# Fitting a minibinder to the helices of an ESAT-6-like protein

The site on this ESAT-6-like protein from Bacillales is a long, mostly helical strip of aliphatic and aromatic side chains, bordered by charged residues and histidines. A binder has to cover the greasy middle without stranding those polar groups away from water or a partner.

Target sequence: MNSSHVRALARVFQTASDDIKTEEFKLKQSVQNHADEWKGKARDKFDSALEEAGVLFQRHSDNLYNISRELESAANEVDRVREEIERQRELERLARLKER

The starting design is an 84-residue minibinder that lays two helices and their connecting loop along the site.

Starting sequence: LEEEEEEEEEEDLAEVLEKIIKKLLKIPEEIVEAFSNMPDLPQYKDKVKEAFRDLVDAIKKLAKVAGIDVEDIEEEFDKYLKKL

The two are predicted to dock like this:
Amino acid sequence: MNSSHVRALARVFQTASDDIKTEEFKLKQSVQNHADEWKGKARDKFDSALEEAGVLFQRHSDNLYNISRELESAANEVDRVREEIERQRELERLARLKER
Amino acid sequence: LEEEEEEEEEEDLAEVLEKIIKKLLKIPEEIVEAFSNMPDLPQYKDKVKEAFRDLVDAIKKLAKVAGIDVEDIEEEFDKYLKKL
């Protein structure tokens, strides 16, 4: 597993999270721009469905963002463990030199 | 981008919804492609599948009210789930 590849995947999820929010915003704007085309019962049903869908869009976007953050943490942990292994190897090397 | 702002043509809301739904359905495709290029990350597959279900559920609610056929949406989503 390469930490830079994991970060690249995290960026894909972050972009997807942002794209969901952008498309939801465009949808809400389009509904406002077409307010006169759908009136009465059909409009009430659509407004209710849009509100329900909005909750799901927000939850979807949040889930993608959370996955992105988890991937960034995983990449950071990979780097931290590598750095610790290299530090331990250096300390062992120095300890052997001092014994001599 | 002001391109494809459909206010000049006065597209009905169902046509606008169909365009937005098509753009949203590209997101699962992009994520599956990114996963295919990565090391095995099995701990994230279930989270991704659950997130795709939320997206599909939202799209189905809007499509049902707008009179848009949802069966193609479910078929596309099932394809992406199998690739994960």
């Amino acid at each position: 597993m390469n930490s830079s590849h994991v970060r690249a995947l995290a960026r894909v999820f972050q972009t997807a999270s942002d794209d969901i929010k952008t498309e939801e915003f465009k949808l809400k704007q389009s509904v406002q721009n077409h307010a006169d085309e759908w009136k009465g019962k059909a409009r009430d049903k659509f407004d209710s469905a849009l509100e329900e869908a909005g909750v799901l869009f927000q939850r979807h976007s949040d889930n993608l963002y959370n996955i992105s953050r988890e991937l960034e943490s995983a990449a950071n942990e990979v780097d931290r463990v590598r750095e610790e292994i290299e530090r331990q190897r250096e300390l062992e090397r120095l300890a052997r030199l001092k014994e001599r | 981008l002001e391109e494809e702002e459909e206010e000049e043509e006065e597209e009905d809301l169902a046509e606008v919804l169909e365009k937005i739904i098509k753009k949203l359905l590209k997101i699962p495709e992009e994520i599956v492609e990114a996963f295919s290029n990565m090391p095995d990350l099995p701990q994230y597959k279930d989270k991704v599948k659950e997130a795709f279900r939320d997206l599909v559920d939202a799209i189905k609610k809007l499509a049902k009210v707008a009179g848009i056929d949802v069966e193609d949406i479910e078929e596309e989503f099932d394809k992406y789930l199998k690739k994960l």

All structures and outcomes here are computed, describing the quality of a predicted interface that no experiment has checked. In each trial a script makes one or more swaps in the baseline, the best binder so far.

## Trial 1: Positions 38, 44 and 61

The binder takes phenylalanine in place of Met38, glutamate in place of Tyr44 and tyrosine in place of Lys61. Met38, in the loop, rests on target His5 and Leu9. On the second helix, Tyr44 lies against target Glu70 and Leu71, and Lys61 forms a salt bridge with target Glu52.

The variant scores below the baseline and cannot be placed reliably on the target. Repulsion between the new glutamate and target Glu70 is plausible, but any of the swaps could be responsible.

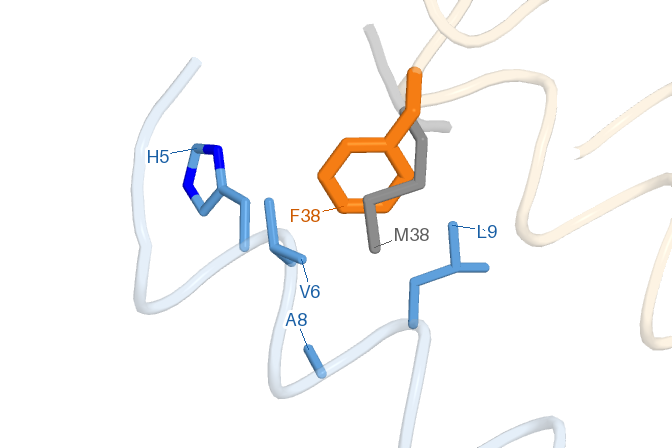
Phenylalanine in place of Met38 near target His5, Val6 and Leu9, with the old side chain gray, the new one orange and target residues blue. Throughout, dashed lines are the polar contacts of just the one model drawn; the text counts only contacts that most of the models share.

## Trial 2: Positions 11, 23 and 44

This trial puts aspartate in place of Glu11, leucine in place of Lys23 and isoleucine in place of Tyr44. On the first helix, the Glu11 backbone hydrogen-bonds to target His34, and Lys23 touches target Glu23 near the like-charged Lys26. Tyr44 covers target Glu70 and Leu71.

The set is predicted to be harmless but no improvement, so the baseline stays. The pose is too uncertain to interpret.

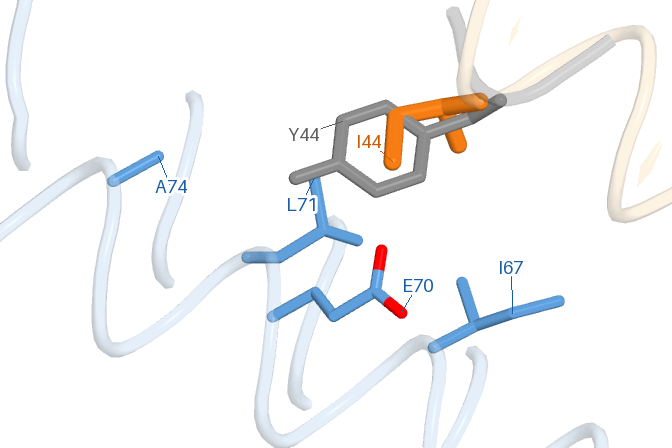
Isoleucine in place of Tyr44, beside target Ile67, Glu70 and Leu71.

## Trial 3: Positions 34 and 48

Arginine goes in place of Ala34, which touches target Val12, and serine in place of Val48, which meets target Phe13.

The pair underperforms in silico, with no dependable pose. Both swaps bring polar groups to hydrophobic partners, which may be the cost, though their effects cannot be separated.

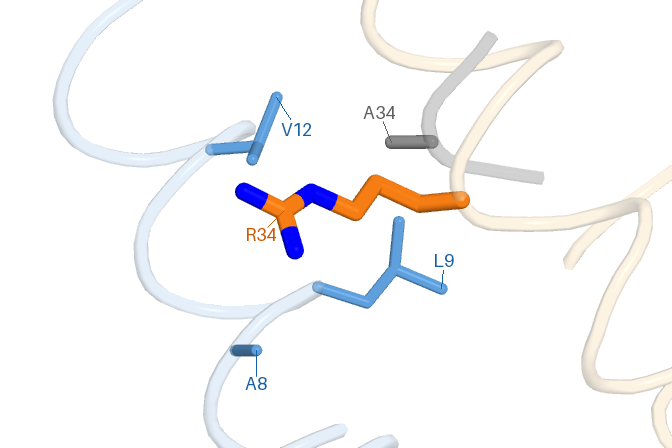
Arginine in place of Ala34, with target Ala8, Leu9 and Val12.

## Trial 4: Positions 14 and 61

The swaps are glutamate in place of Ala14, which has no steady partner on the target, and isoleucine in place of Lys61, the partner of target Glu52.

This design is predicted to bind better and becomes the baseline. Ile61 gives up the salt bridge but sits against target Ala49, Glu52 and Ala53, while Glu14 makes no lasting contact. Binder Leu13 gains target Ser30, and binder Leu62 loses target Phe46. Covering the small alanines with a hydrophobic side chain is the likely benefit, although neither swap is tested alone.

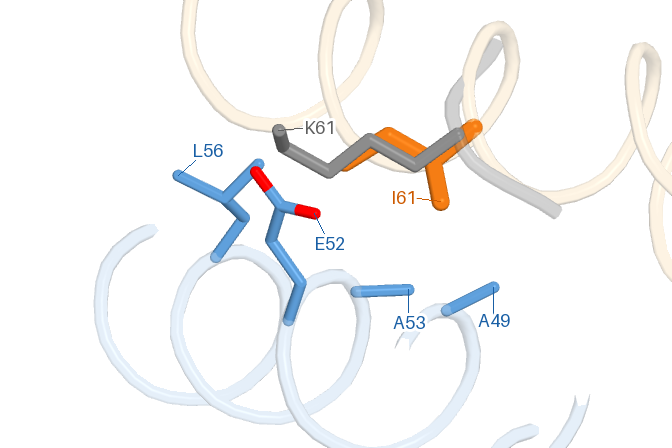
Isoleucine in place of Lys61, with target Ala49, Glu52, Ala53 and Leu56.

## Trial 5: Positions 38 and 44

Here the binder has tryptophan in place of Met38, which now touches target His5, Val6 and Leu9, and phenylalanine in place of Tyr44, next to target Glu70 and Leu71.

It scores about level with the baseline and is not kept. Trp38 retains only target His5, whereas Phe44 adds target Ile67, so a loss and a gain may cancel.

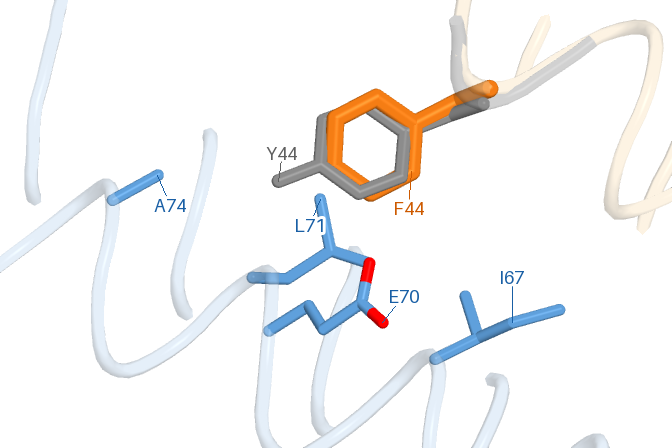
Phenylalanine in place of Tyr44, near target Ile67, Glu70 and Leu71.

## Trial 6: Positions 11 and 38

Valine comes in place of Glu11, whose backbone bonds to target His34, and histidine in place of Met38, over target His5, Val6 and Leu9.

The swaps are predicted to be harmless, and the baseline stands. Val11 loses the hydrogen bond, but His38 makes one to the backbone of target His5 and still touches target Leu9. This looks like an even trade.

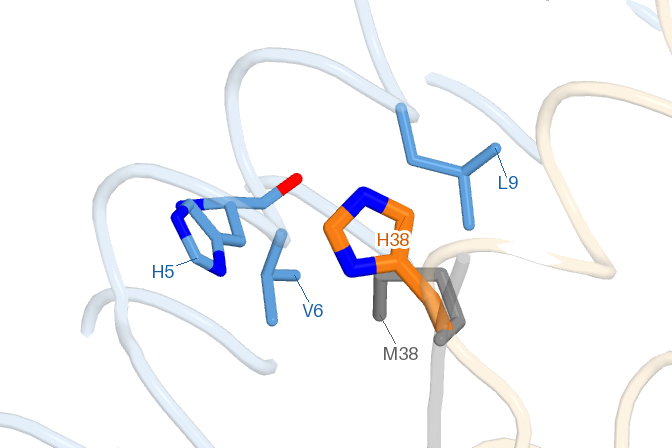
Histidine in place of Met38, with target His5, Val6 and Leu9.

## Trial 7: Position 9

The lone swap is serine in place of Glu9, a first-helix residue that only grazes target Asn33, His34 and Glu37.

The score hardly moves, and the swap is dropped. Ser9 has no persistent contact, and the glutamate presumably had little to lose.

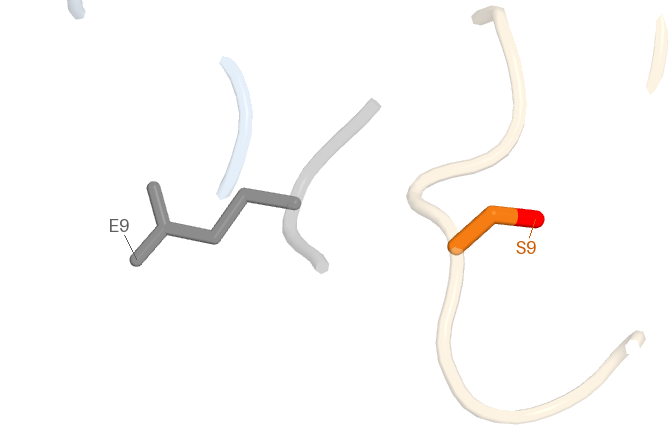
Serine in place of Glu9, with the old binder laid onto the new pose and no target residue near enough to draw.

## Trial 8: Position 35

Late in the first helix, aspartate goes in place of Phe35, which leans on target Leu9 and Phe13.

The swap is predicted to be harmless, though it is not adopted. Asp35 merely brushes target Leu9. Trading an aromatic contact for a charge would usually cost something, and the contacts do not explain this tolerance.

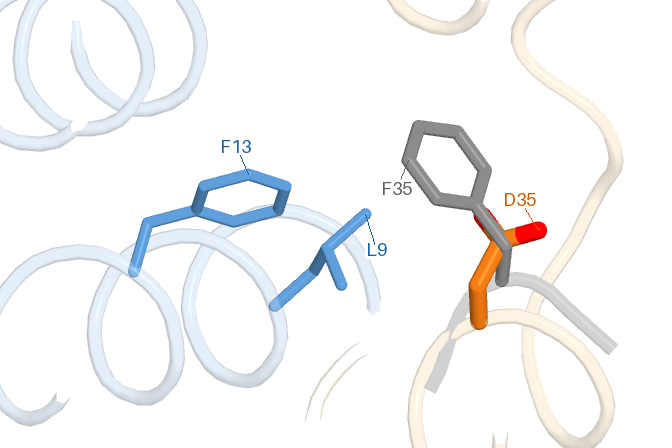
Aspartate in place of Phe35, beside target Leu9 and Phe13.

## Trial 9: Positions 10, 30 and 61

This variant has histidine in place of Glu10, asparagine in place of Glu30 and methionine in place of Ile61. Glu10 has no regular partner, Glu30 sits near the like charge of target Asp19, and Ile61 covers target Ala49, Glu52 and Ala53.

It is inferior by the score and lacks a trustworthy pose. Any relief of charge repulsion is apparently outweighed, but no single swap can be blamed.

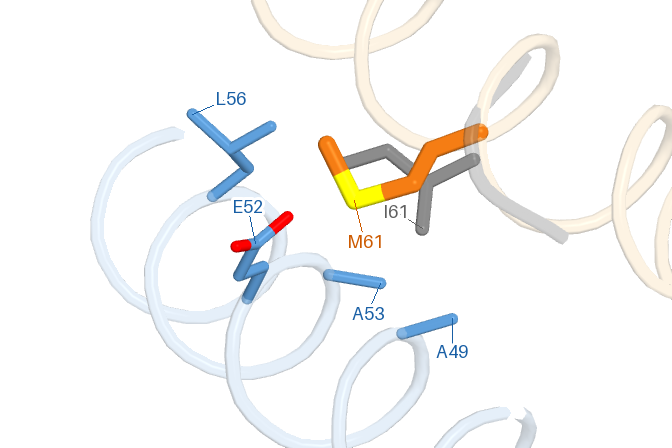
Methionine in place of Ile61, near target Ala49, Glu52, Ala53 and Leu56.

## Trial 10: Positions 13, 24 and 58

The binder receives glutamine in place of Leu13, methionine in place of Leu24 and valine in place of Ala58. Leu13 nestles among target Ser30, Val31, Trp38 and Phe46; Leu24 meets target Ile20, Glu23 and Phe57; and Ala58 faces target Ala53, Leu56 and Phe57.

The combination is predicted to be harmful, and its placement is uncertain. An amide in an aromatic cluster or a branched side chain in a tight space could each account for that.

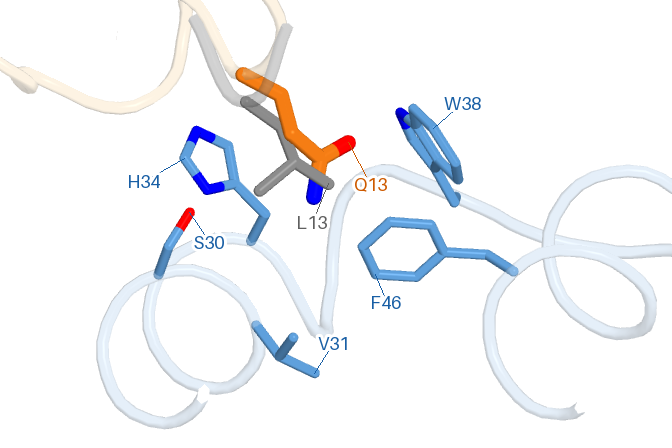
Glutamine in place of Leu13, with target Ser30, Val31, Trp38 and Phe46.

## Trial 11: Positions 16, 19 and 24

Methionine in place of Leu24 returns, now with glutamate in place of Val16 and valine in place of Lys19. Leu24 touches target Ile20, Glu23 and Phe57, Val16 touches target Ser30, and Lys19 has no stable contact.

The variant outperforms the baseline in silico, and all three swaps carry forward. Glu16 hydrogen-bonds to target Ser30, Met24 keeps the leucine's partners, and Val19 stays clear. Binder Glu9, Ile20 and Ile27 gain target Glu37, Glu23 and Asp19 respectively, while binder Glu11 loses its bond to target His34. A polar partner for the serine may help, but the credit belongs to the set.

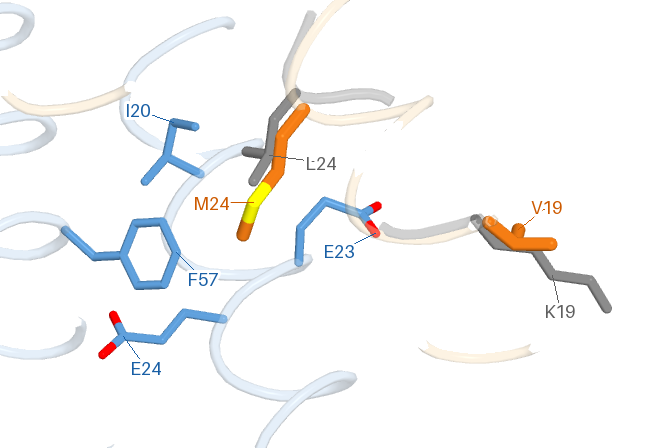
Methionine in place of Leu24 and valine in place of Lys19, with target Ile20, Glu23, Glu24 and Phe57.

## Trial 12: Position 12

Tyrosine goes in place of Asp12, which just reaches target His34 from the first helix.

The design is predicted to bind worse. The ring does settle against that histidine, but binder Leu13 loses target Ser30 and binder Leu62 loses target Leu27. Extra bulk at the rim may disturb the packing further in.

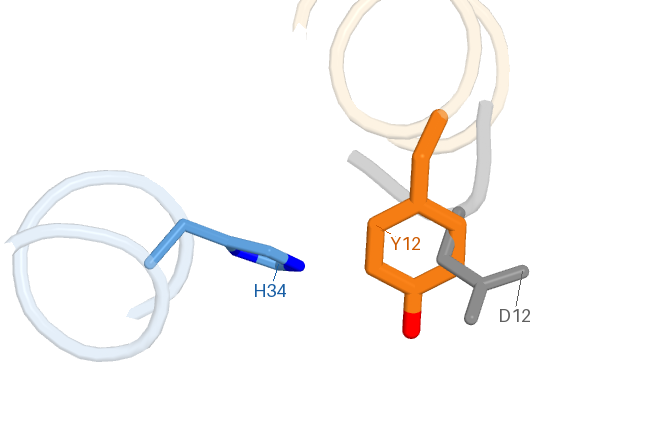
Tyrosine in place of Asp12, beside target His34.

## Trial 13: Position 52

On the second helix, the swap is tyrosine in place of Phe52, which skims target His60.

It is neutral by the score and is left behind. Tyr52 makes the same marginal contact, suggesting that the added hydroxyl finds little to do.

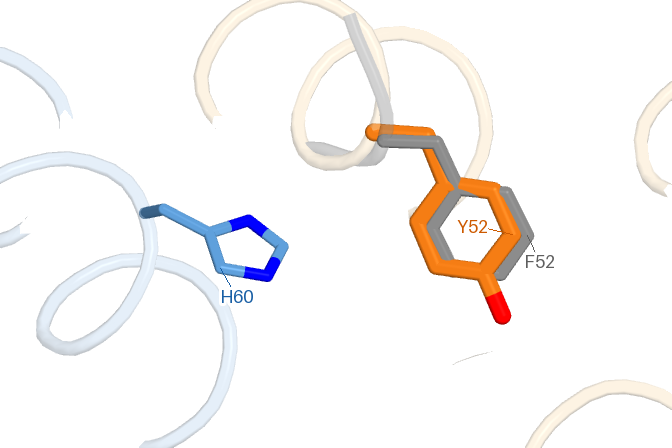
Tyrosine in place of Phe52, near target His60.

## Trial 14: Position 55

Threonine comes in place of Leu55, which lies against target Phe57 and His60 in the middle of the site.

The variant scores below the baseline. Thr55 hydrogen-bonds to target His60 but no longer reaches Phe57, and binder Leu17 and Leu62 both lose target Leu27. The new bond probably cannot repay the lost hydrophobic burial.

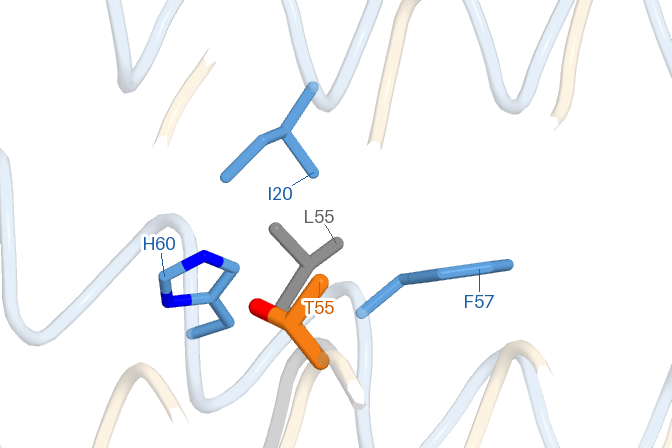
Threonine in place of Leu55, with target Ile20, Phe57 and His60.

## Trial 15: Positions 12 and 20

Tyrosine in place of Asp12, at the edge of target His34, is paired with valine in place of the binder's Ile20, which spans target Glu23, Lys26 and Leu27.

Together they are predicted to be harmful. Tyr12 again rests on the histidine, and the shorter Val20 only grazes target Glu23. That lost packing looks unfavorable, but the tyrosine already underperforms alone, so the valine's share is unknown.

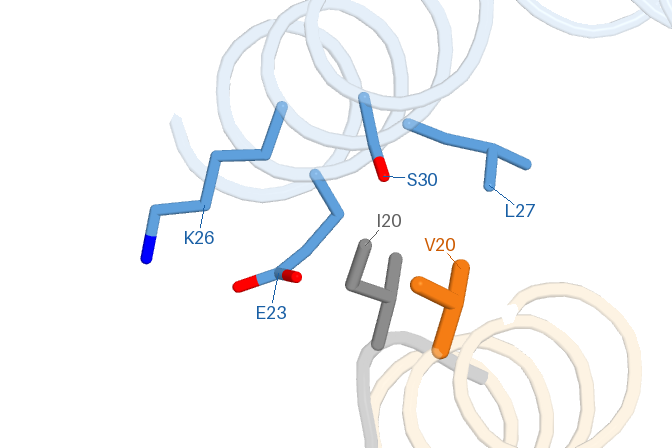
Valine in place of binder Ile20, with target Glu23, Lys26 and Leu27.

## Trial 16: Position 62

The second helix takes methionine in place of Leu62, which is surrounded by target Leu27, Ala49, Leu50, Ala53 and Phe57.

This scores far above the baseline and replaces it. Met62 keeps those partners except Leu27, while binder Glu9 gains target Trp38 and binder Ile31 gains target Leu64. Each of those gains also appears in an inferior variant, so the contacts do not explain so large an effect. A flexible, unbranched chain may simply fit this pocket with less strain.

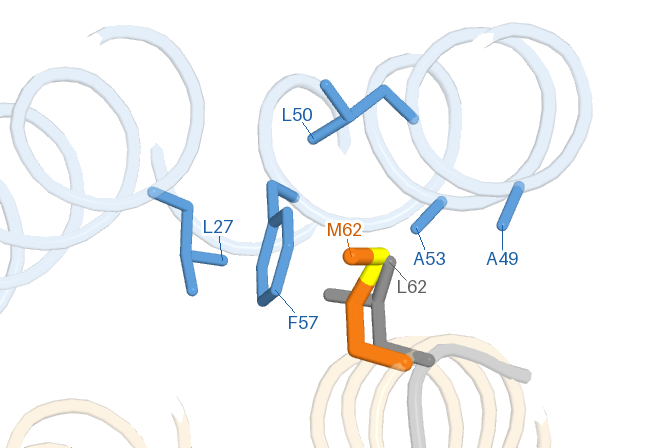
Methionine in place of Leu62, among target Leu27, Ala49, Leu50, Ala53 and Phe57.

## Trial 17: Positions 9 and 34

The swaps are asparagine in place of Glu9 and glutamate in place of Ala34. By now Glu9 hydrogen-bonds to target His34 and touches target Glu37 and Trp38, while Ala34 sits on target Val12.

The pair is predicted to be helpful and enters the baseline. Asn9 bonds to both the side chain and backbone of target His34 and stays against Trp38. Glu34 only brushes target Leu9 and Val12. Elsewhere, binder Lys23 forms a salt bridge with target Glu23, and binder Glu30 is no longer close to target Asp19. Better polar pairing is a reasonable explanation, though neither swap is isolated.

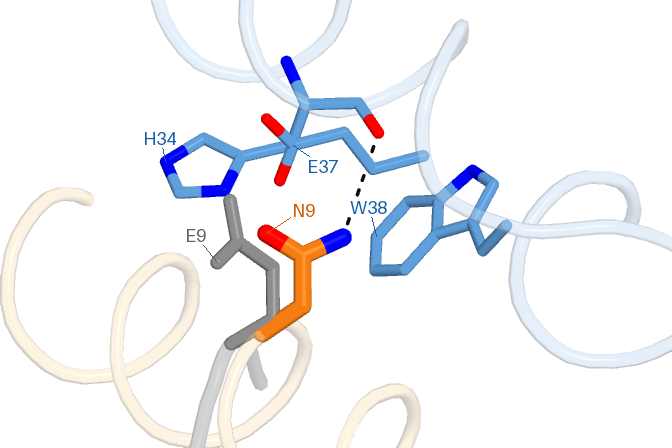
Asparagine in place of Glu9, with target His34, Glu37 and Trp38.

## Trial 18: Position 9

Serine goes in place of Asn9, which bonds to target His34 and touches target Trp38.

The two designs score about alike, so asparagine stays. Ser9 hydrogen-bonds to target His34, Glu37 and Trp38, and a small hydroxyl seems to serve this polar edge about as well as an amide.

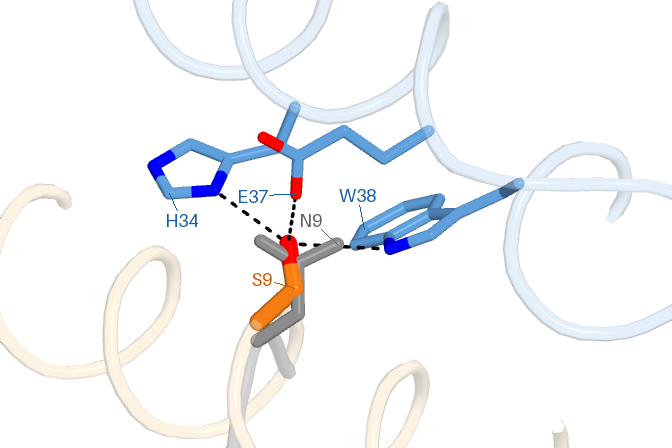
Serine in place of Asn9, beside target His34, Glu37 and Trp38.

## Trial 19: Positions 9, 10 and 28

Serine in place of Asn9 is joined by methionine in place of Glu10 and asparagine in place of Pro28. Asn9 engages target His34 and Trp38, Glu10 now forms a salt bridge with target Lys45 and touches target Phe46, and Pro28 has no steady partner.

The set is predicted to be harmless, without displacing the baseline. Ser9 bonds to target His34 and Trp38, Met10 lies on target Trp38 and Phe46, and Asn28 bonds to target His60. These may offset the loss of the salt bridge and of some first-helix packing.

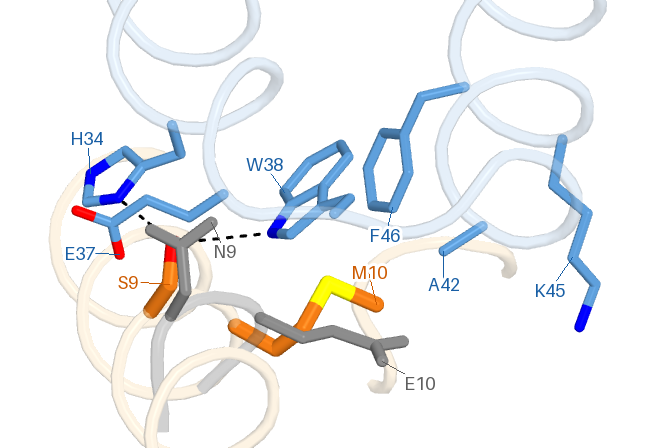
Serine in place of Asn9 and methionine in place of Glu10, with target His34, Trp38, Lys45 and Phe46.

## The final design and what the target wants

The best design comes from trial 17 and is predicted to bind far better than the start. It carries Asn9, Glu14, Glu16, Val19, Met24, Glu34, Ile61 and Met62.

Final sequence: LEEEEEEENEEDLEEELEVIIKKMLKIPEEIVEEFSNMPDLPQYKDKVKEAFRDLVDAIKIMAKVAGIDVEDIEEEFDKYLKKL

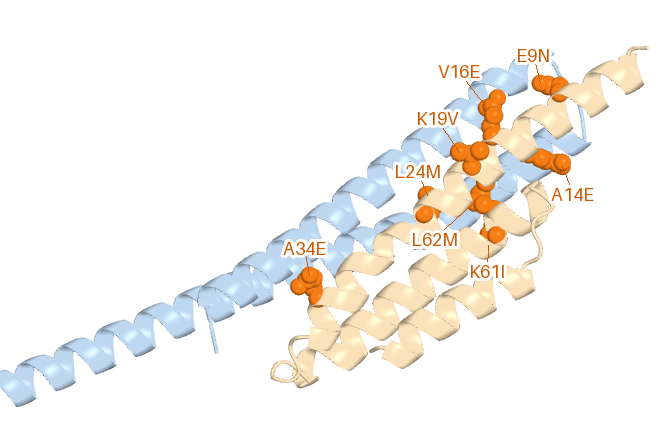
The final complex, with the target pale blue, the binder pale orange and side chains that differ from the start as orange spheres.

The predictions favor a continuous hydrophobic core. Binder Leu13, Leu17, Ile20 and Met24 cover the stretch from target Trp38 and Phe46 through Leu27 to Ile20, while binder Leu55, Ala58 and Met62 gather around target Phe57. Single swaps give the firmest evidence, favoring methionine over leucine at 62 and leucine over threonine at 55. Isoleucine at 61, over target Ala49 and Ala53, is supported only as part of a pair.

At the rim, the models favor polar partners: asparagine or serine at binder position 9 for target His34, and glutamate at 16 for target Ser30, though the improvements come from combined swaps. Binder positions 35, 38, 44 and 52 each tolerate some change without a predicted gain.

The predictions argue against a bulky ring at binder position 12 and a short polar residue at 55. More tentatively, they disfavor making 13 or 48 polar, shortening 20 or enlarging 58. On this target, a new contact is not expected to help much if it costs packing in the core.